# Side-chain replacements in a minibinder for an ATP-cone protein

Our target was a bacterial ATP-cone domain-containing protein.

Target sequence: MDQGVQVKKRDDGTLQPFDRNKVYNSLTAAGVMSNEAECLTVLMEHWVTRNAQSQVVKSSDIRGILIELLKILNPQVATVFESYKKP

Starting minibinder: QVFSKKDSALKIIAKIIWRLIKAAVANNKKIDLDDAKKLAKEAKKETKPYIDKAEPKSKSEKKLLKLLKFVLDNPDVLLDEMKAEQKGFPFESQ

A model of the two together, with the target as the first chain:
Amino acid sequence: MDQGVQVKKRDDGTLQPFDRNKVYNSLTAAGVMSNEAECLTVLMEHWVTRNAQSQVVKSSDIRGILIELLKILNPQVATVFESYKKP
Amino acid sequence: QVFSKKDSALKIIAKIIWRLIKAAVANNKKIDLDDAKKLAKEAKKETKPYIDKAEPKSKSEKKLLKLLKFVLDNPDVLLDEMKAEQKGFPFESQ
Repeated sequence: MDQGVQVKKRDDGTLQPFDRNKVYNSLTAAGVMSNEAECLTVLMEHWVTRNAQSQVVKSSDIRGILIELLKILNPQVATVFESYKKP
Repeated sequence: QVFSKKDSALKIIAKIIWRLIKAAVANNKKIDLDDAKKLAKEAKKETKPYIDKAEPKSKSEKKLLKLLKFVLDNPDVLLDEMKAEQKGFPFESQ
């Protein structure tokens, strides 16, 4: 299948398709309510589309935006989200 | 605990936008596009004094600010009706 934006993994530089479900599930696992997690996921989809360079975004950029937003909105959720270190 | 009392203009903007998100999503009231535009217009007015002061210090903060400005200018992305017009996708696209 042709894919849209690819995510560059921090650890090894490999590319994986952007998977909105990973964003959504990480938010709900950290305690964000499901309908709010859906909206944040949609916003991240728009962000990756607008900010991809040659269809590539860095996973660290996606994670960094989410961490900074969650730190402002709900520090307890941000703490949980940050505790899950991912490549 | 992770936030200091150095409330930045970015923090204030983000809190205002989050209120917009919660008003659009969590109240279960059927808001239409005009309601969303009105909410965004009020949020845009409320955030305006902080926009020029929101000089982000990191790449993540700069990207967050751009996303927040995008929400102010495009509140329709918060409504599920955009996805309703794309019905017929099987689960493979998710």

All structures and binding effects here came from computation rather than measurement.

## L67Y

With L67Y, predicted affinity was compromised relative to the starting design, our first parent. The leucine, in binder helix 3, lay against target L43 and W47. Tyrosine kept both neighbours and reached target H46, but the binder shifted, perhaps to accommodate the ring.

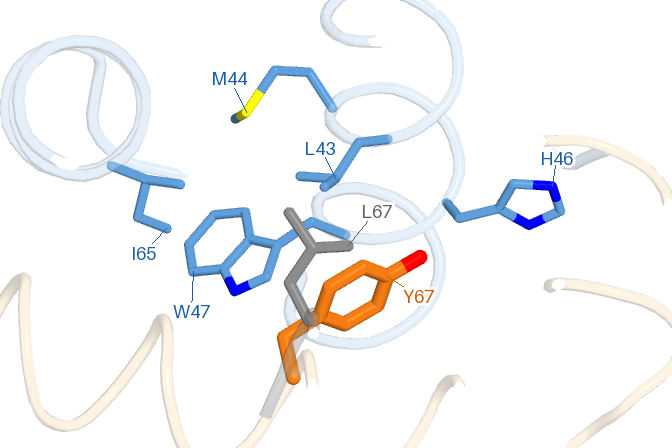
L67Y, with the old side chain gray, the new one orange, and target residues including L43, H46 and W47 blue. Each close-up shows one of several predicted models, with close polar atoms joined by dashes; a bond that most other predictions lack is treated as absent in the text.

## L64N/Q94V

L64N/Q94V gave a worse predicted binder. In helix 3, L64 had rested on target E68 and L69, whereas asparagine kept only E68. Binder position 94 had no lasting contact either way, so lost hydrophobic packing was the likelier cause.

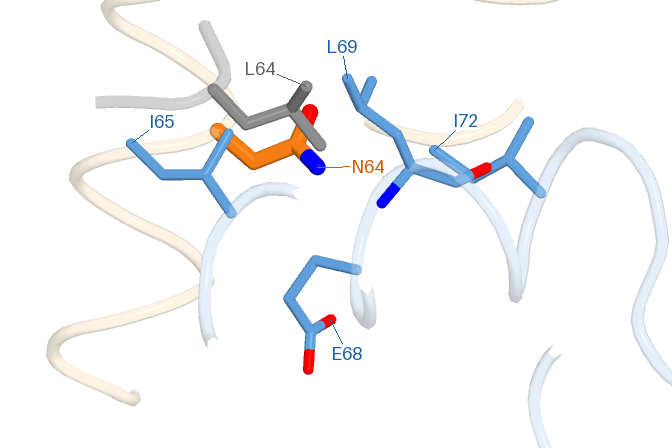
L64N beside target I65, E68, L69 and I72.

## F3Y/L64W

With F3Y/L64W built in, the target was expected to find the binder a looser partner. Tryptophan added target I72 to the leucine's contacts and the pose moved, while binder position 3 stayed off the interface. The extra packing did not explain the loss.

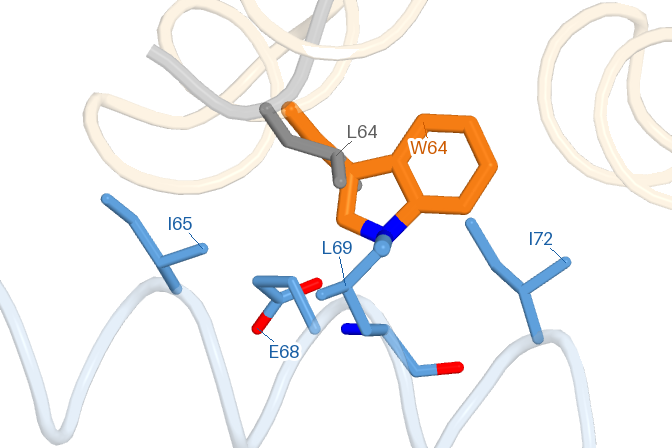
L64W among target I65, E68, L69 and I72.

## Q94N

Computed affinity was essentially unaltered by Q94N. The pose shifted, but neither amide at the binder's C-terminus engaged the target steadily.

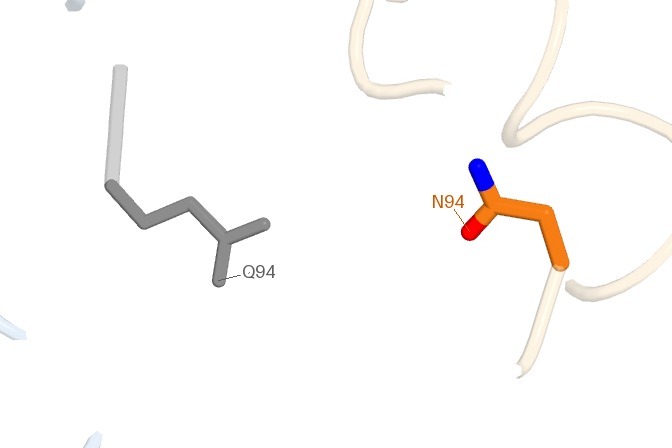
Q94N, with the old binder overlaid on the new pose and no target residue near enough to draw.

## F3S/L64F

F3S/L64F brought no real change in predicted binding, so the parent stayed. Phenylalanine kept target L69 and exchanged E68 for I72, and binder position 3 remained uninvolved. This hydrophobic patch apparently could accept a modest ring.

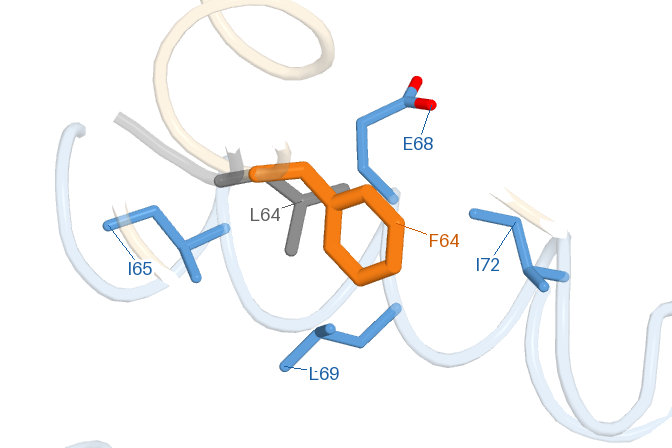
L64F with target I65, E68, L69 and I72.

## F89W

Engineering in F89W made the binder a far tighter partner in the predictions, and this design became the parent. The loop phenylalanine had made no steady contact, and tryptophan only grazed target S34 and N35.

But look at binder helix 4. In the shifted pose, E81 hydrogen-bonded to the backbone of target L43, and A84 met target E38. The larger ring may have helped seat this helix, although both contacts had also appeared with F3Y/L64W and so could not be the whole explanation.

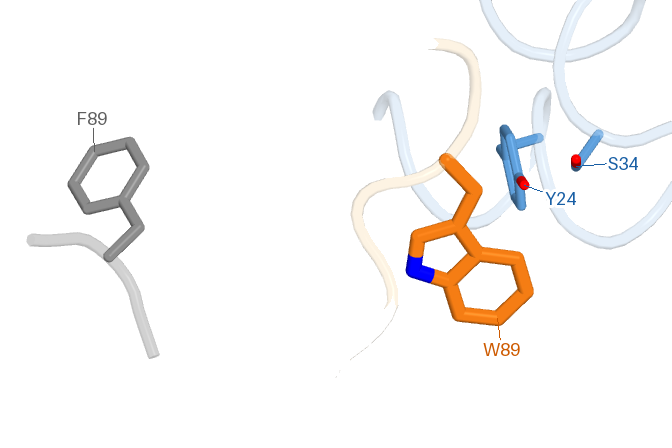
F89W near target Y24 and S34, with the old binder overlaid on the new pose.

## K22A/K63I

Against the new parent, modelled affinity was severely compromised by K22A/K63I. K63, in helix 3, had formed a salt bridge with target D61 while leaning on I65. Isoleucine retained only I65. Binder position 22, in helix 1, had no stable contact, which pointed toward the lost charge pair.

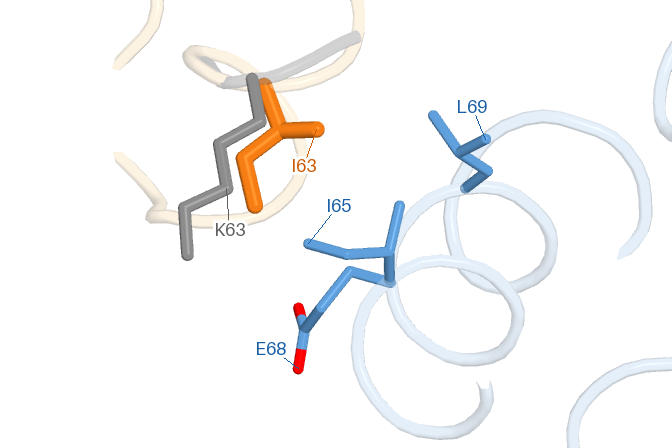
K63I near target I65, E68 and L69, with the old binder overlaid on the new pose.

## E81Q

E81Q produced no appreciable change in computed binding and was not kept. Glutamine lost the hydrogen bond from helix 4 to the backbone of target L43, yet packed against L43 and C39. That bond seemed dispensable, or at least replaceable by packing.

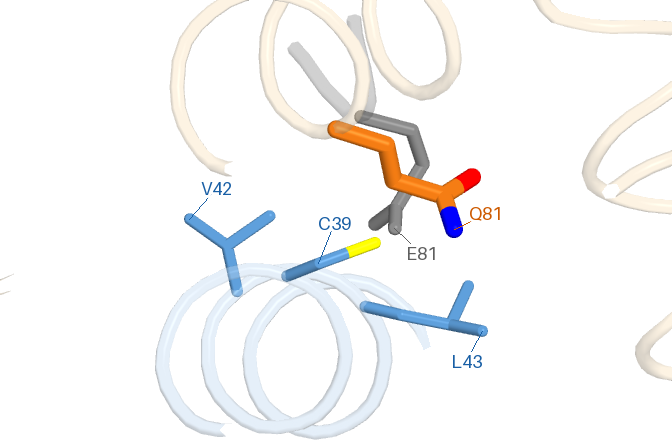
E81Q beside target C39, V42 and L43.

## K63F/E81L

Given K63F/E81L, the target was predicted to find a much looser partner. Binder L81 settled against target C39, V42 and L43 without the hydrogen bond, while F63 merely brushed target D61. Again a large loss accompanied removal of the salt bridge, though K63 was never replaced alone.

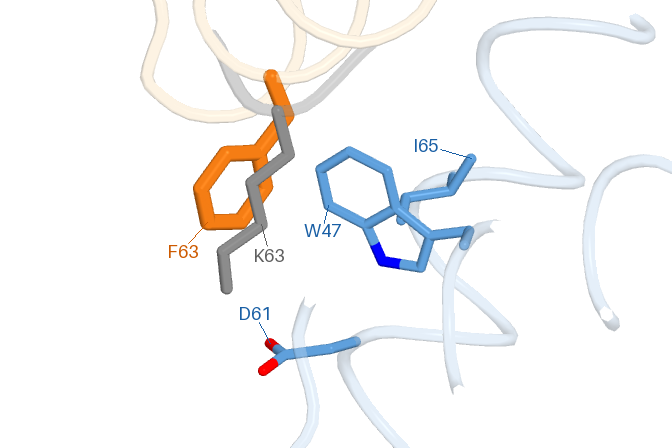
K63F with target W47, D61 and I65.

## K11E/L64A

Predicted affinity fell sharply with K11E/L64A. Position 11, in binder helix 1, still touched target I72 despite its reversed charge. Alanine at 64 scarcely reached target I65, E68 and L69. An underfilled patch was a plausible cause, but the new charge could also have contributed.

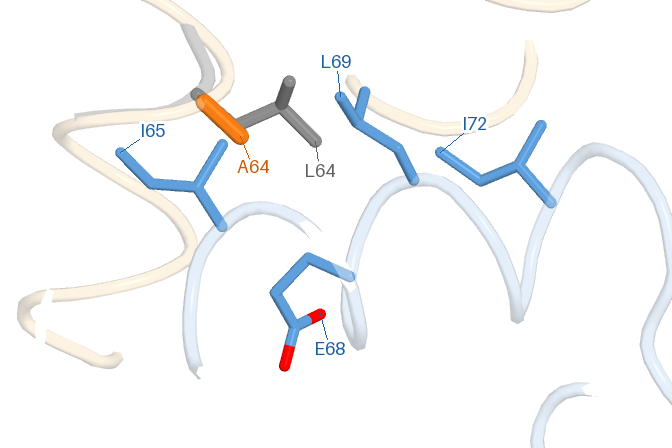
L64A facing target I65, E68, L69 and I72.

## D80L

D80L made a far worse binder in the model. In the parent, this helix 4 aspartate hydrogen-bonded to target H46. Leucine, unable to do so, lay against target C39 instead, and binder E81 lost its hold on target L43 as the pose moved.

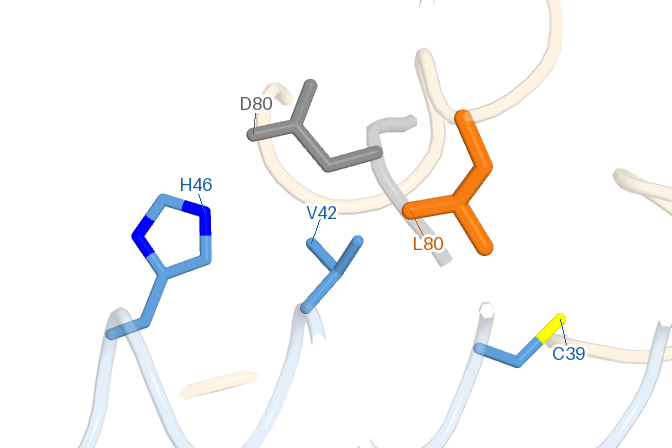
D80L with target C39, V42 and H46.

## D80N

And D80N? The target was expected to find this a far looser partner too. Asparagine has nearly the shape of aspartate, yet it hardly touched target H46, and the binder moved again. Together, the two replacements suggested that the histidine favored a carboxylate, a strong hydrogen-bond acceptor.

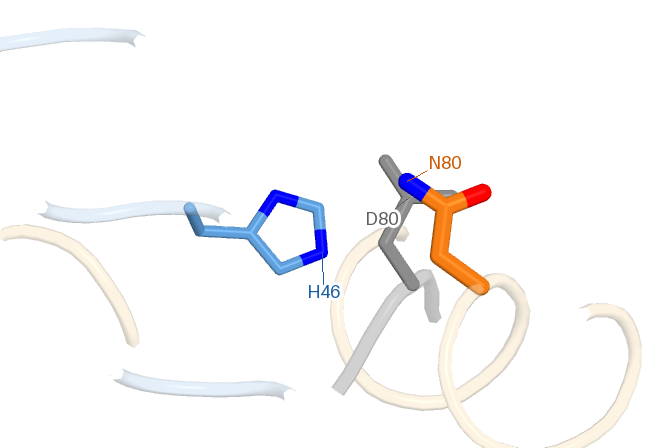
D80N and target H46, with the old binder overlaid on the new pose.

## V77Q

Computed affinity was compromised by V77Q. Both side chains, in helix 4, rested on target H46, but with glutamine the pose changed and binder D80 lost its bond to that histidine. The longer, polar chain may have disturbed the neighbouring pair.

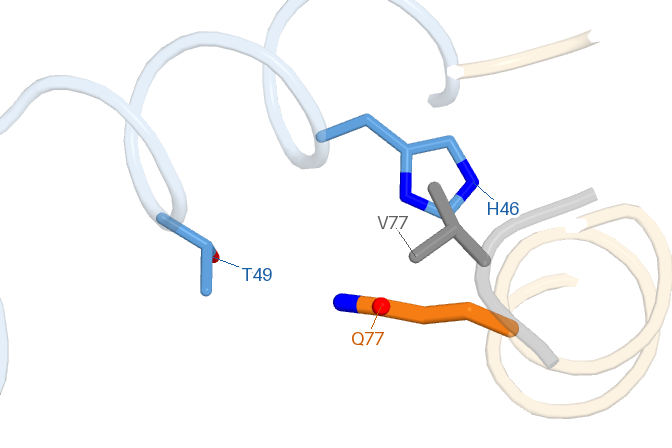
V77Q near target H46 and T49, with the old binder overlaid on the new pose.

## L67I

L67I yielded a much worse predicted binder. Isoleucine kept target L43 and W47 and added I65, while binder S60 left target G64 and binder E61 left target E68. Since tyrosine had also fared worse here, leucine's particular shape probably mattered beyond its hydrophobicity.

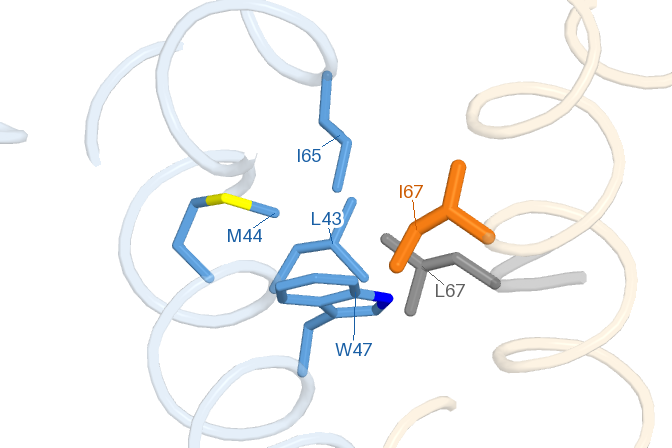
L67I among target L43, M44, W47 and I65.

## L10F/E85A

With L10F/E85A installed, the binder was modelled as a far looser partner. E85, in helix 4, had hydrogen-bonded to target N35 and lain against C39, and alanine only skimmed them. In helix 1, position 10 traded a faint touch on target I72 for one on E68. The missing bond was the clearer suspect, though neither replacement was isolated.

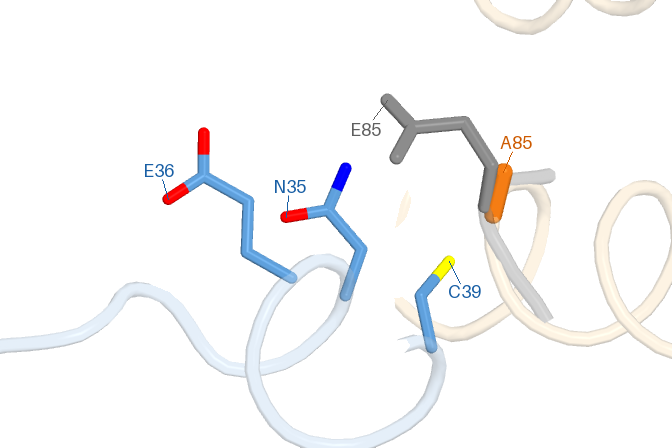
E85A beside target N35, E36 and C39.

## S60A

Predicted affinity dropped with S60A. Serine and alanine both sat against target G64 from helix 3. Binder K59 came close to the like-charged target K58, a possible cost, but it had done so without penalty with E81Q, so the reason remained unclear.

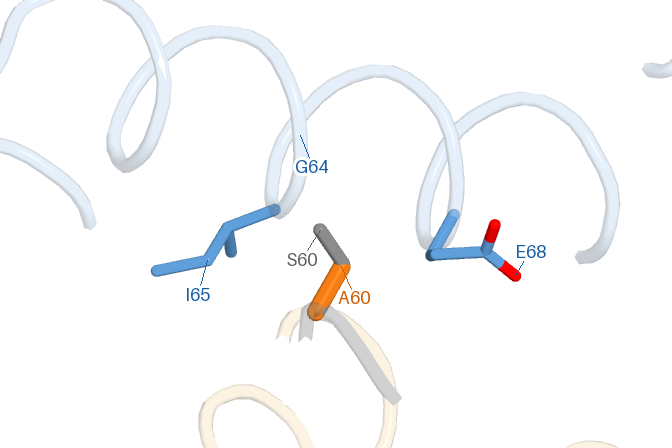
S60A facing target G64, I65 and E68.

## S60H/V71W

S60H/V71W gave a far worse computed binder. Histidine kept target G64 and gained a hydrogen bond to target D61. Also in helix 3, tryptophan pressed on target L43 and H46, where valine had only brushed L43. However, the binder shifted and lost the hydrogen bonds made by D80 and E81, so the added bulk may have unseated helix 4.

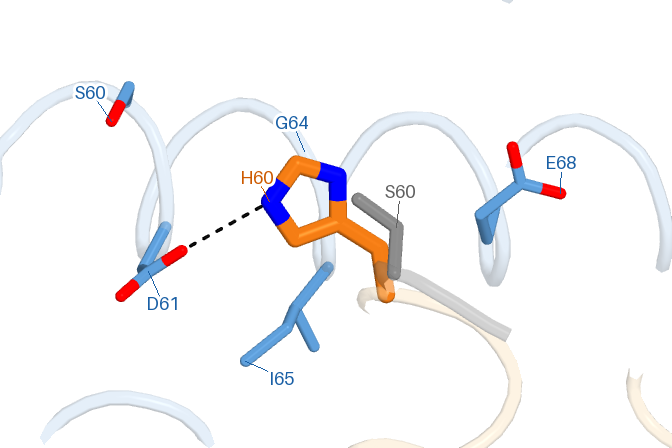
Binder replacement S60H near target residues including D61, G64 and I65.

## L67K/V77I

With L67K/V77I, the target was expected to find a much looser partner. No reliable pose emerged, so we had no new contacts to read. Placing a charge where leucine had met target L43 and W47 was plausibly costly, though V77I, at the contact with target H46, could not be excluded.

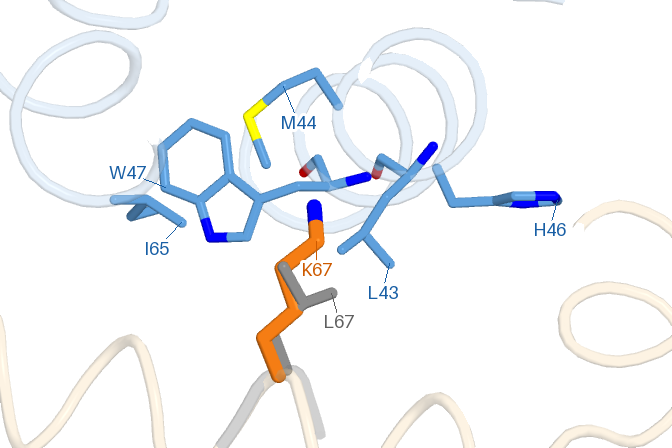
L67K overlaid on the parent's pose, near target residues including L43, W47 and I65.

## K11A/S60A

Predicted affinity improved with K11A/S60A, and both replacements were kept. Binder A11 still touched target I72, and A60 still touched target G64. Elsewhere, binder E81 took over from E85 against target C39. Because S60A alone had been worse, K11A appeared to drive the gain, by itself or in combination. The contacts did not reveal why.

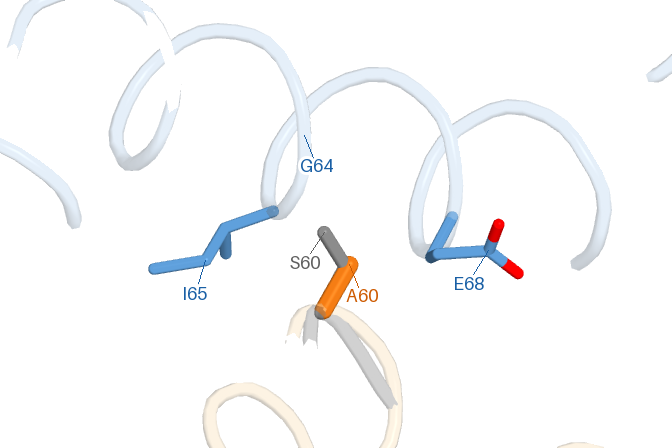
S60A, from K11A/S60A, with target G64, I65 and E68.

## K11A/S60A/F89W and what the target wanted

The best design carried K11A/S60A/F89W. It was predicted to bind far better than the start, through a confidently modelled interface.

Final sequence: QVFSKKDSALAIIAKIIWRLIKAAVANNKKIDLDDAKKLAKEAKKETKPYIDKAEPKSKAEKKLLKLLKFVLDNPDVLLDEMKAEQKGWPFESQ

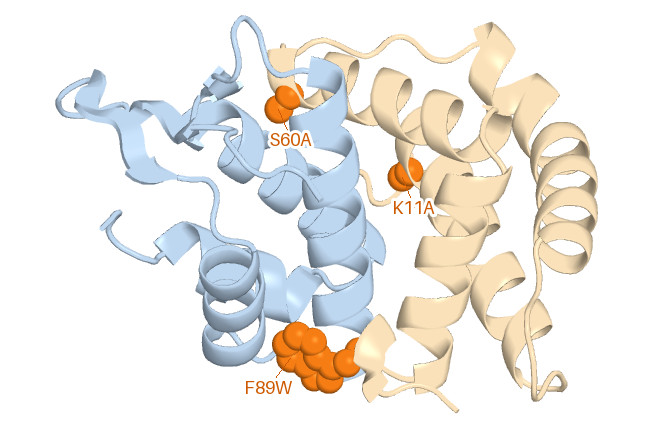
The final complex, with the target pale blue, the binder pale orange, and side chains that differ from the start as orange spheres.

So what should you take away? On binder helix 3, the predictions favored leucine at 67 against target L43 and W47, and leucine or perhaps phenylalanine at 64 against target L69. They also appeared to favor lysine at 63, paired with target D61.

On helix 4, they favored compact V77 and charged D80 at target H46, and probably E85 at target N35, while position 81 accepted glutamine. Tryptophan at loop position 89 gave the largest predicted gain and, in the final complex, rested on target Y24. On helix 1, A11, A14 and K15 covered target I72, and W18 met target L43 and L73. Alanine at binder position 60 was favored only alongside A11.

The predictions argued against removing the binder's carboxylate at 80, reshaping 67 or placing glutamine at 77. Less directly, paired replacements warned against a small, polar or very large residue at 64, a hydrophobic one at 63, and added bulk at 60 and 71, even where that bulk made new contacts.